# A nanobody against a helical face of a DUF1844 protein

How can a nanobody cover a surface where hydrophobic side chains lie among charged and polar ones? The site on this DUF1844 domain-containing protein from a Candidatus Bathyarchaeota archaeon posed that problem: burying its nonpolar patches risked taking water away from the glutamates and other polar groups beside them. All structures and binding effects described here were computed, and none was measured.

Target: MSDEFQQIDLLDLEIEEIFRFFIGLTSNKALQYLGISLKEGETVEKDLVRSRLAIDITDYLVKKMDPYLEDEEETHLKQMVSNLQFTYFRESN

Starting nanobody: QVQLQESGGGLVQPGGSLRLSCAASGTIYNLFLMGWYRQAPGKERELVASILSQGNARYAESVEGRFTISRDNVKNTLYLQMNSLKPEDTAMYYCRDYTTRSWGQGTQVTVSS

Predicted starting complex, target first:
Amino acid sequence: MSDEFQQIDLLDLEIEEIFRFFIGLTSNKALQYLGISLKEGETVEKDLVRSRLAIDITDYLVKKMDPYLEDEEETHLKQMVSNLQFTYFRESN
Amino acid sequence: QVQLQESGGGLVQPGGSLRLSCAASGTIYNLFLMGWYRQAPGKERELVASILSQGNARYAESVEGRFTISRDNVKNTLYLQMNSLKPEDTAMYYCRDYTTRSWGQGTQVTVSS
């Protein structure tokens, strides 16, 4: 299978799609900064300062996106943010 | 945008099993939240299950305990294992990517004796 990609400009996406992508990315980064590996064989070290930043931005995005989120999407993403916040609290004590 | 292709539907007797697959292609970024929906004739499309790329899954009450959603992030493939199938599970099943709000074309599941 060819891995050649046409250049895709993120500016061609609607803003809601961009923010959905950011929510996924920042939540995954938050997990990595909490010391949770997302890739097989990856070693990650905790960085609670960056984890807090990633979590706070993820939470903000989910809240701002609320009018655009589908019902299941809203429920699942809010649960995900709560789980990140709980994990951060546990790791920071 | 992402392209979603479902497969694995078919005709099965009550109590039987099927495994649905959804191959995703054409994205420049990792998919995050994905789900399965279904639509029976004359009814609105309804959620069956959803799963984060991190593995956390949620299920509609009507299928919990019988269906299992899973995904392979390396292959960009979403799965739905359907066990203990009932006639009321008869529907067109659709793959959903929430990031792009994309749907697949659907795969028919028919449960009848």

Residues are numbered sequentially along each chain, without an antibody numbering scheme, and every mutation was in the binder. Initially, the binder's CDR1 loop lay across target F21, G24, L77 and M80. CDR2 met target H76 and its surroundings, while CDR3 reached target R20, E70 and E73. Each variant was made from, and compared with, the best design so far.

## The acidic patch and the helical surface

R58E+Y98R was predicted to bind worse than the start. Binder R58 had formed a salt bridge with target E72, and Y98 had rested against target E70 and E73. The variant could not be placed reliably, so its contacts were unknown, though a glutamate facing E72 may have been repelled.

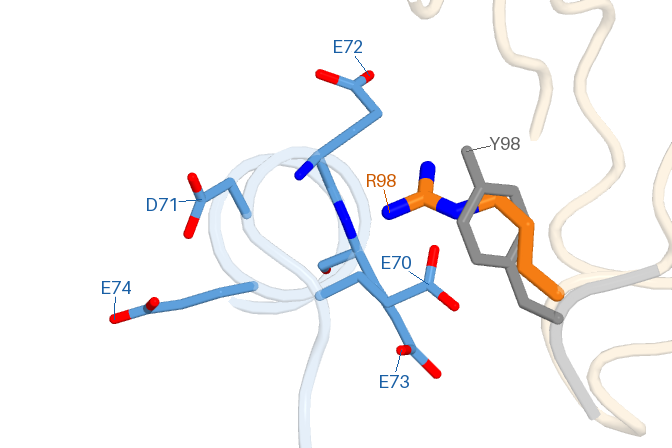
Y98R, laid onto the earlier design's pose near target E70, E72 and E73, with the old side chain gray, the new one orange and target residues blue. Only one of the repeated predictions is pictured each time, with dashes for its possible hydrogen bonds; the text goes by what most predictions agree on, which may be fewer bonds.

T27M+F32N+Q54R+T99K came out far behind in the prediction. In CDR1, T27 had no lasting contact, but F32 had covered target G24, L77 and M80. Binder Q54 had hydrogen-bonded to target S27 and N28, and T99 had touched target R20 and F21. No dependable pose emerged; lost hydrophobic cover and a lysine near R20 were both plausible costs.

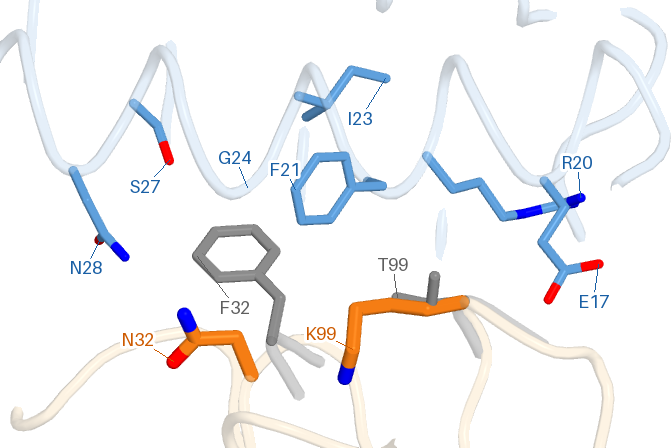
F32N and T99K, laid onto the earlier pose, with target R20, F21 and G24.

F32I+L33I+S53N+R58L was predicted to bind better and became the best design so far. The binder settled differently: I32 kept only target G24, while I33 added target L77 to its contacts with E73 and H76. N53 grazed target N28 and L31. L58 lay along target E72, T75 and H76 without arginine's salt bridge, which was evidently dispensable in this combination. Binder Y29 and N30 gained contacts, while S50 and Q54 lost some. Better nonpolar fit may have helped, but no single mutation could be credited.

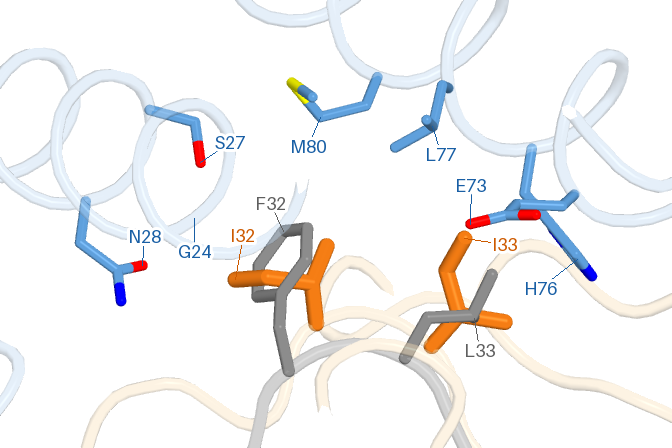
F32I and L33I with target G24, E73, H76 and L77.

## CDR2 near target H76, and neighboring CDR1

L52D+N56G was computed to be unfavorable. Binder L52 had touched target H76 and M80; aspartate hydrogen-bonded to H76 but left M80. Glycine gave up N56's contact with target Q79 and its hydrogen bond to N83. The new bonds, including one from binder Q54 to the target M80 backbone, apparently did not compensate.

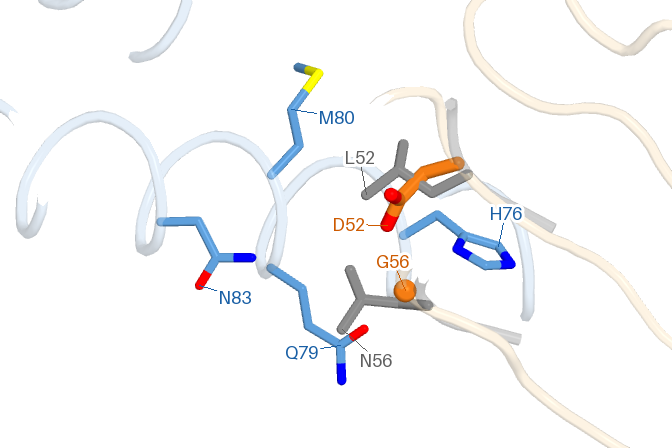
L52D and N56G with target H76, Q79, M80 and N83.

For Y29R+I32V+L52A+T99P, predicted binding was far worse, and the pose was uncertain. Binder Y29, I32 and L52 had touched target F21 and L25, G24, and H76 and M80, respectively, while T99 only brushed the target. Removing so much nonpolar surface may have hurt, and proline could have constrained CDR3.

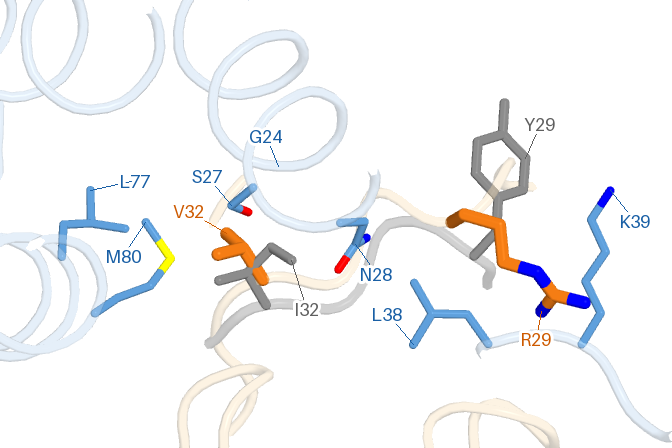
I32V and Y29R with target G24, N28, L38 and L77.

Y29M+Q54L+L58N+R96K was also predicted to be strongly deleterious. It replaced the binder's ring against target F21 and L25, the amide bonded to target N83, the leucine along target T75 and H76, and the arginine paired with target E70. Without a trustworthy model of the complex, these effects could not be separated.

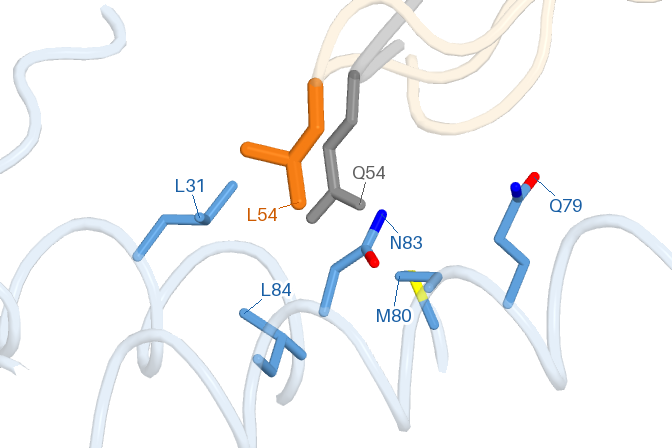
Q54L with target L31, M80 and N83.

I28L+L52D came out behind in the prediction. Neither side chain at binder position 28 held a lasting contact. D52 again kept target H76 and lost M80, and binder N56, although unchanged, lost its bond to target N83. The cost seemed to lie in CDR2.

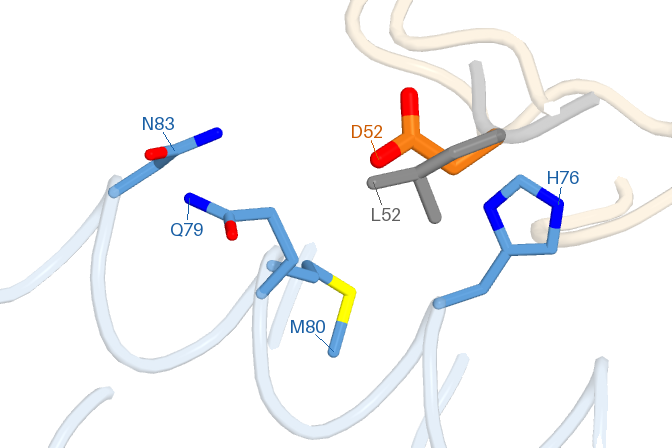
L52D with target H76, M80 and N83.

I28L+N30Y was computed to be favorable, and both mutations were carried forward. Binder L28 still made no consistent contact. Y30 touched target F21 and G24, as N30 had, but lacked asparagine's hydrogen bonds to the backbone of target F21 and L25. A ring might suit that nonpolar patch, although the contacts did not explain the gain.

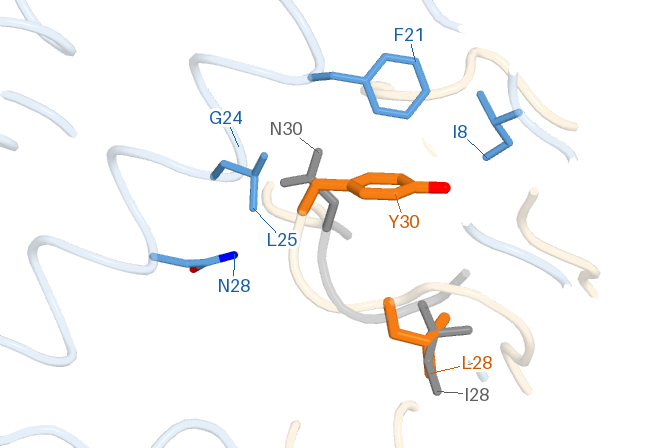
N30Y and I28L with target I8, F21, G24 and L25.

S50A+L52F+N56S+R96E was predicted to bind much worse and gave no reliable pose. Binder S50 and N56 had hydrogen-bonded to target H76 and N83, and L52 had fitted against target H76, Q79 and M80. Reversing the charge of R96, the partner of target E70, was one likely liability among several.

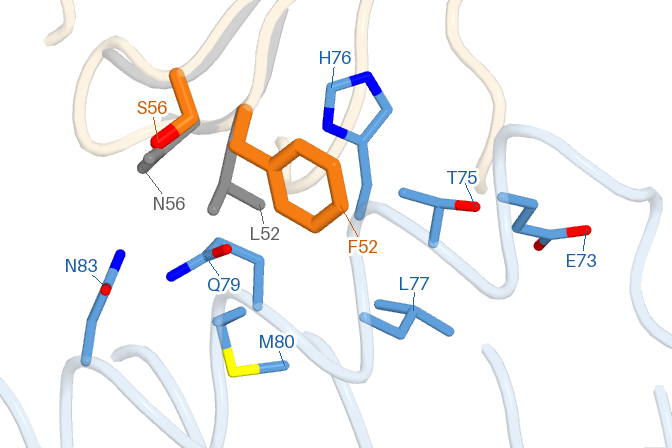
L52F and N56S, laid onto the earlier pose, with target H76, Q79, M80 and N83.

L52D+N56G, now in the background containing Y30, was predicted to be deleterious. D52 retained only target H76, and both G56 and binder Q54 were left without bonds to target N83. Binder I32 gained target I23 and M80, apparently too little to offset the reduced CDR2 contact.

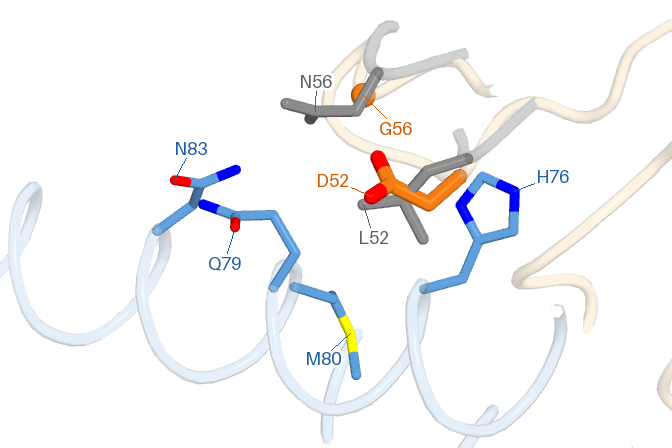
L52D and N56G beside target H76, Q79, M80 and N83.

The prediction put I32R+S50G far behind. Binder I32 had sat against target G24 and L77, and S50 had hydrogen-bonded to target H76. The new arrangement was unresolved, but a long, charged side chain would plausibly fit that nonpolar spot poorly, and glycine removed a hydroxyl.

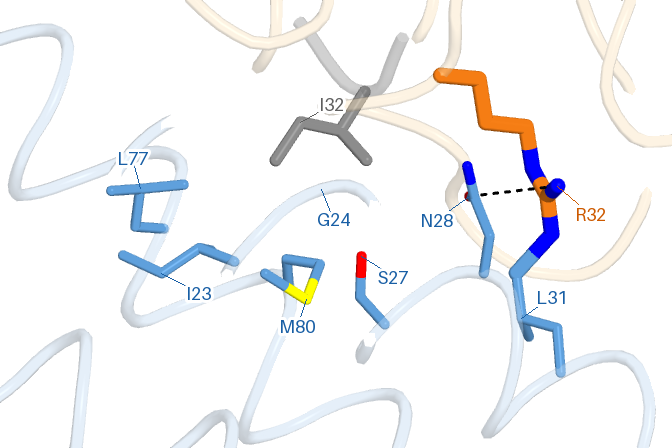
I32R with target G24, L77 and M80.

Y29F+L52D was predicted to be beneficial and became the best design so far. Binder F29 gave up tyrosine's contacts with target L25 and N28, and D52 touched only target H76. The binder repositioned: L28 now reached target I8 and F21, and Y30 left F21 and bonded through its backbone to target N28. Since L52D had appeared in several unfavorable variants, the gain may have depended on this CDR1 rearrangement, but Y29F was never tested alone.

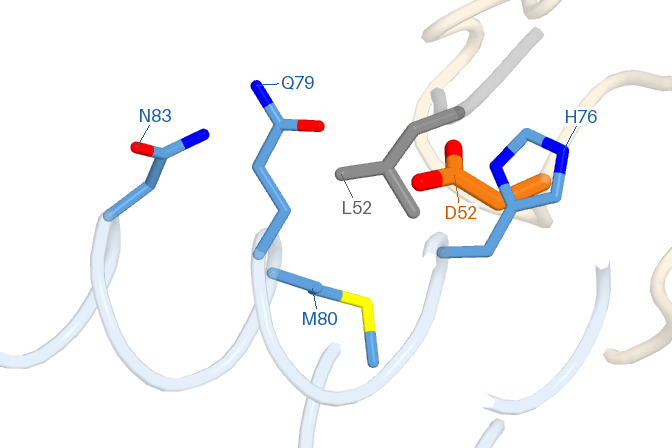
L52D near target H76, Q79 and M80.

## The loops around target F21 and the edges of the site

L28Y+T99R was computed to be highly unfavorable. Tyrosine lost L28's hold on target I8 and F21, while R99 stayed against target R20 and F21 but lost E17. Binder L31 also came away from target F21, G24 and L25. A bulkier ring, or arginine beside arginine, may have disturbed this hydrophobic cluster.

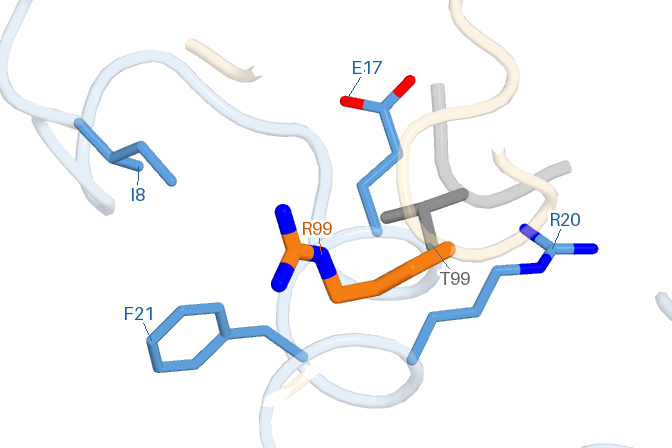
T99R with target E17, R20 and F21.

Y30Q+A57T was predicted to be neutral and was not carried forward. Binder Q30 kept the bond to target N28, which used the binder's backbone and so plausibly needed no particular side chain. T57, like alanine, only skimmed target H76, while binder S50 lost its backbone bond to that histidine.

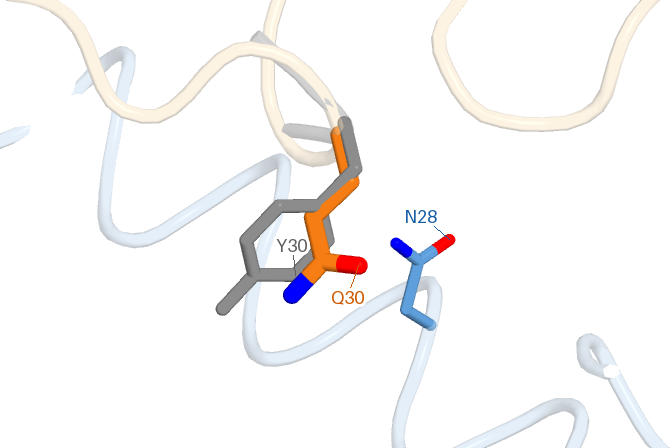
Y30Q with target N28.

With L28W+I33N, predicted binding became far worse. Tryptophan kept target F21 but lost I8. Asparagine scarcely reached target L77, where isoleucine had lain against E73, H76 and L77. Binder Y30, L31 and N53 lost contacts too, suggesting that the fit had loosened beyond the mutated positions.

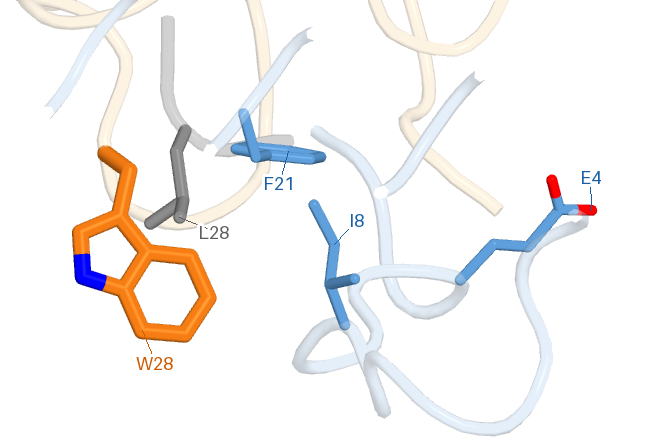
L28W with target E4, I8 and F21.

Y30E+N53S+A57T+L58N came out behind in the prediction. Binder E30 preserved the backbone bond, and T57 remained marginal. S53 kept the hydrogen bond to target N28 but lost those to S27 and the G24 backbone, perhaps because serine is shorter. N58 traded contact with target T75 and H76 for a bond to E72, while binder Y37 lost its own bond to that glutamate.

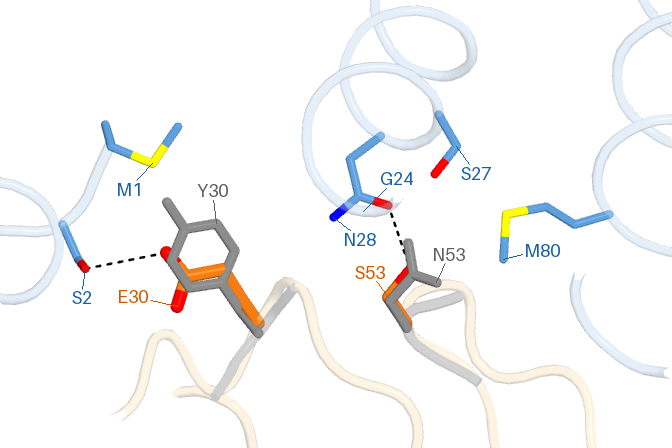
N53S and Y30E with target G24, S27 and N28.

L58Q+T99M was predicted to bind worse. Binder Q58 still lay along target T75 and H76, though with a more polar side chain. M99 kept target F21 but lost E17 and R20, suggesting that compact threonine suited this mixed surface better.

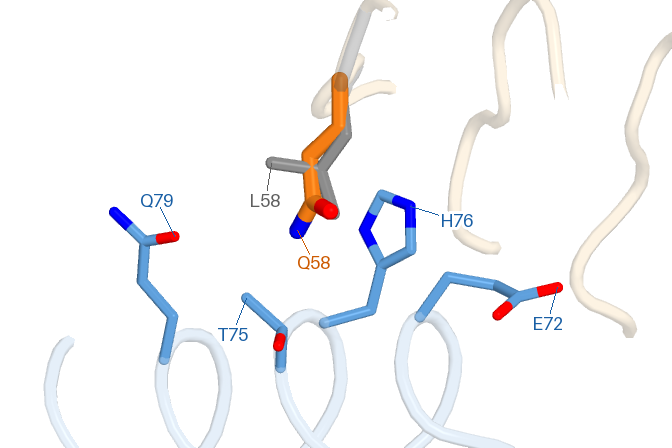
L58Q with target E72, T75 and H76.

R96L+T99D was predicted to be strongly deleterious. Leucine abolished the binder's salt bridge from position 96 to target E70, and D99 touched only target F21, forming no ion pair with R20. The binder moved, and its L31 lost target F21, G24 and L25. Either mutation could have displaced CDR3 and, with it, CDR1.

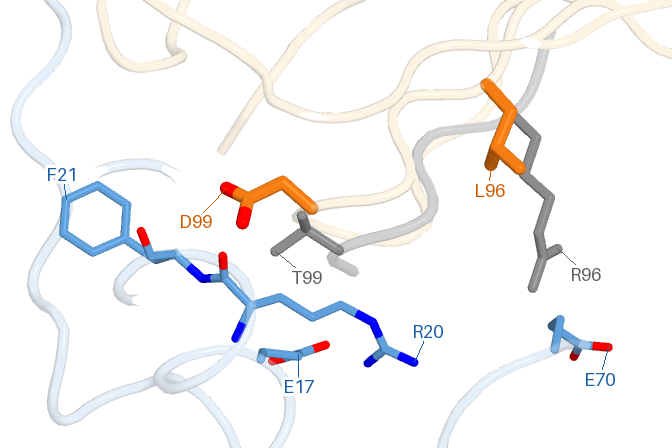
T99D and R96L with target E17, R20, F21 and E70.

## The whole interface

The best design overall carried I28L+Y29F+N30Y+F32I+L33I+L52D+S53N+R58L. It was predicted to bind far better than the start, with a confidently modelled interface.

Final nanobody: QVQLQESGGGLVQPGGSLRLSCAASGTLFYLIIMGWYRQAPGKERELVASIDNQGNALYAESVEGRFTISRDNVKNTLYLQMNSLKPEDTAMYYCRDYTTRSWGQGTQVTVSS

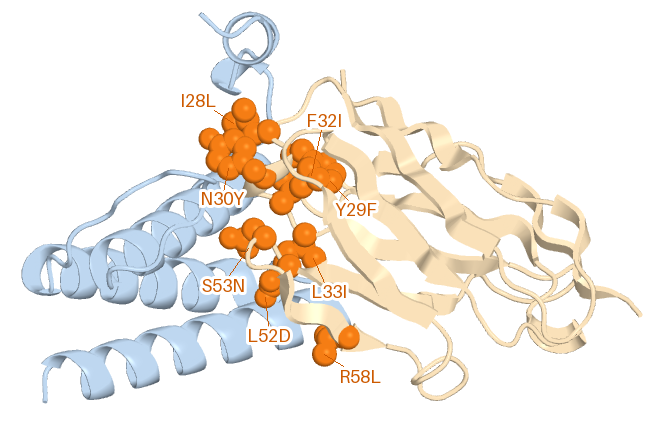
The final complex, with the target pale blue, the binder pale orange and side chains that differ from the start as orange spheres.

The predictions favored aliphatic side chains over the target's nonpolar surfaces: binder L28, L31 and I32 around target F21, I33 against target H76 and L77, and L58 along target T75 and H76. Polar groups completed the fit, with binder N53 bonded to target G24, S27 and N28, and S50 to target H76. In CDR3, the favored arrangement paired R96 and R101 with target E70, laid Y98 across the neighboring glutamates, and kept a small threonine at 99 beside target R20 and F21. Binder position 30 appeared tolerant in the final pose, while aspartate at 52 was favored only in the company of F29.

The predictions argued against large rings at binder position 28, polar replacements at 32, 33 and 58, glycine at 56, and replacing R96 or T99. Because every variant combined mutations, these preferences remain inferences about individual residues.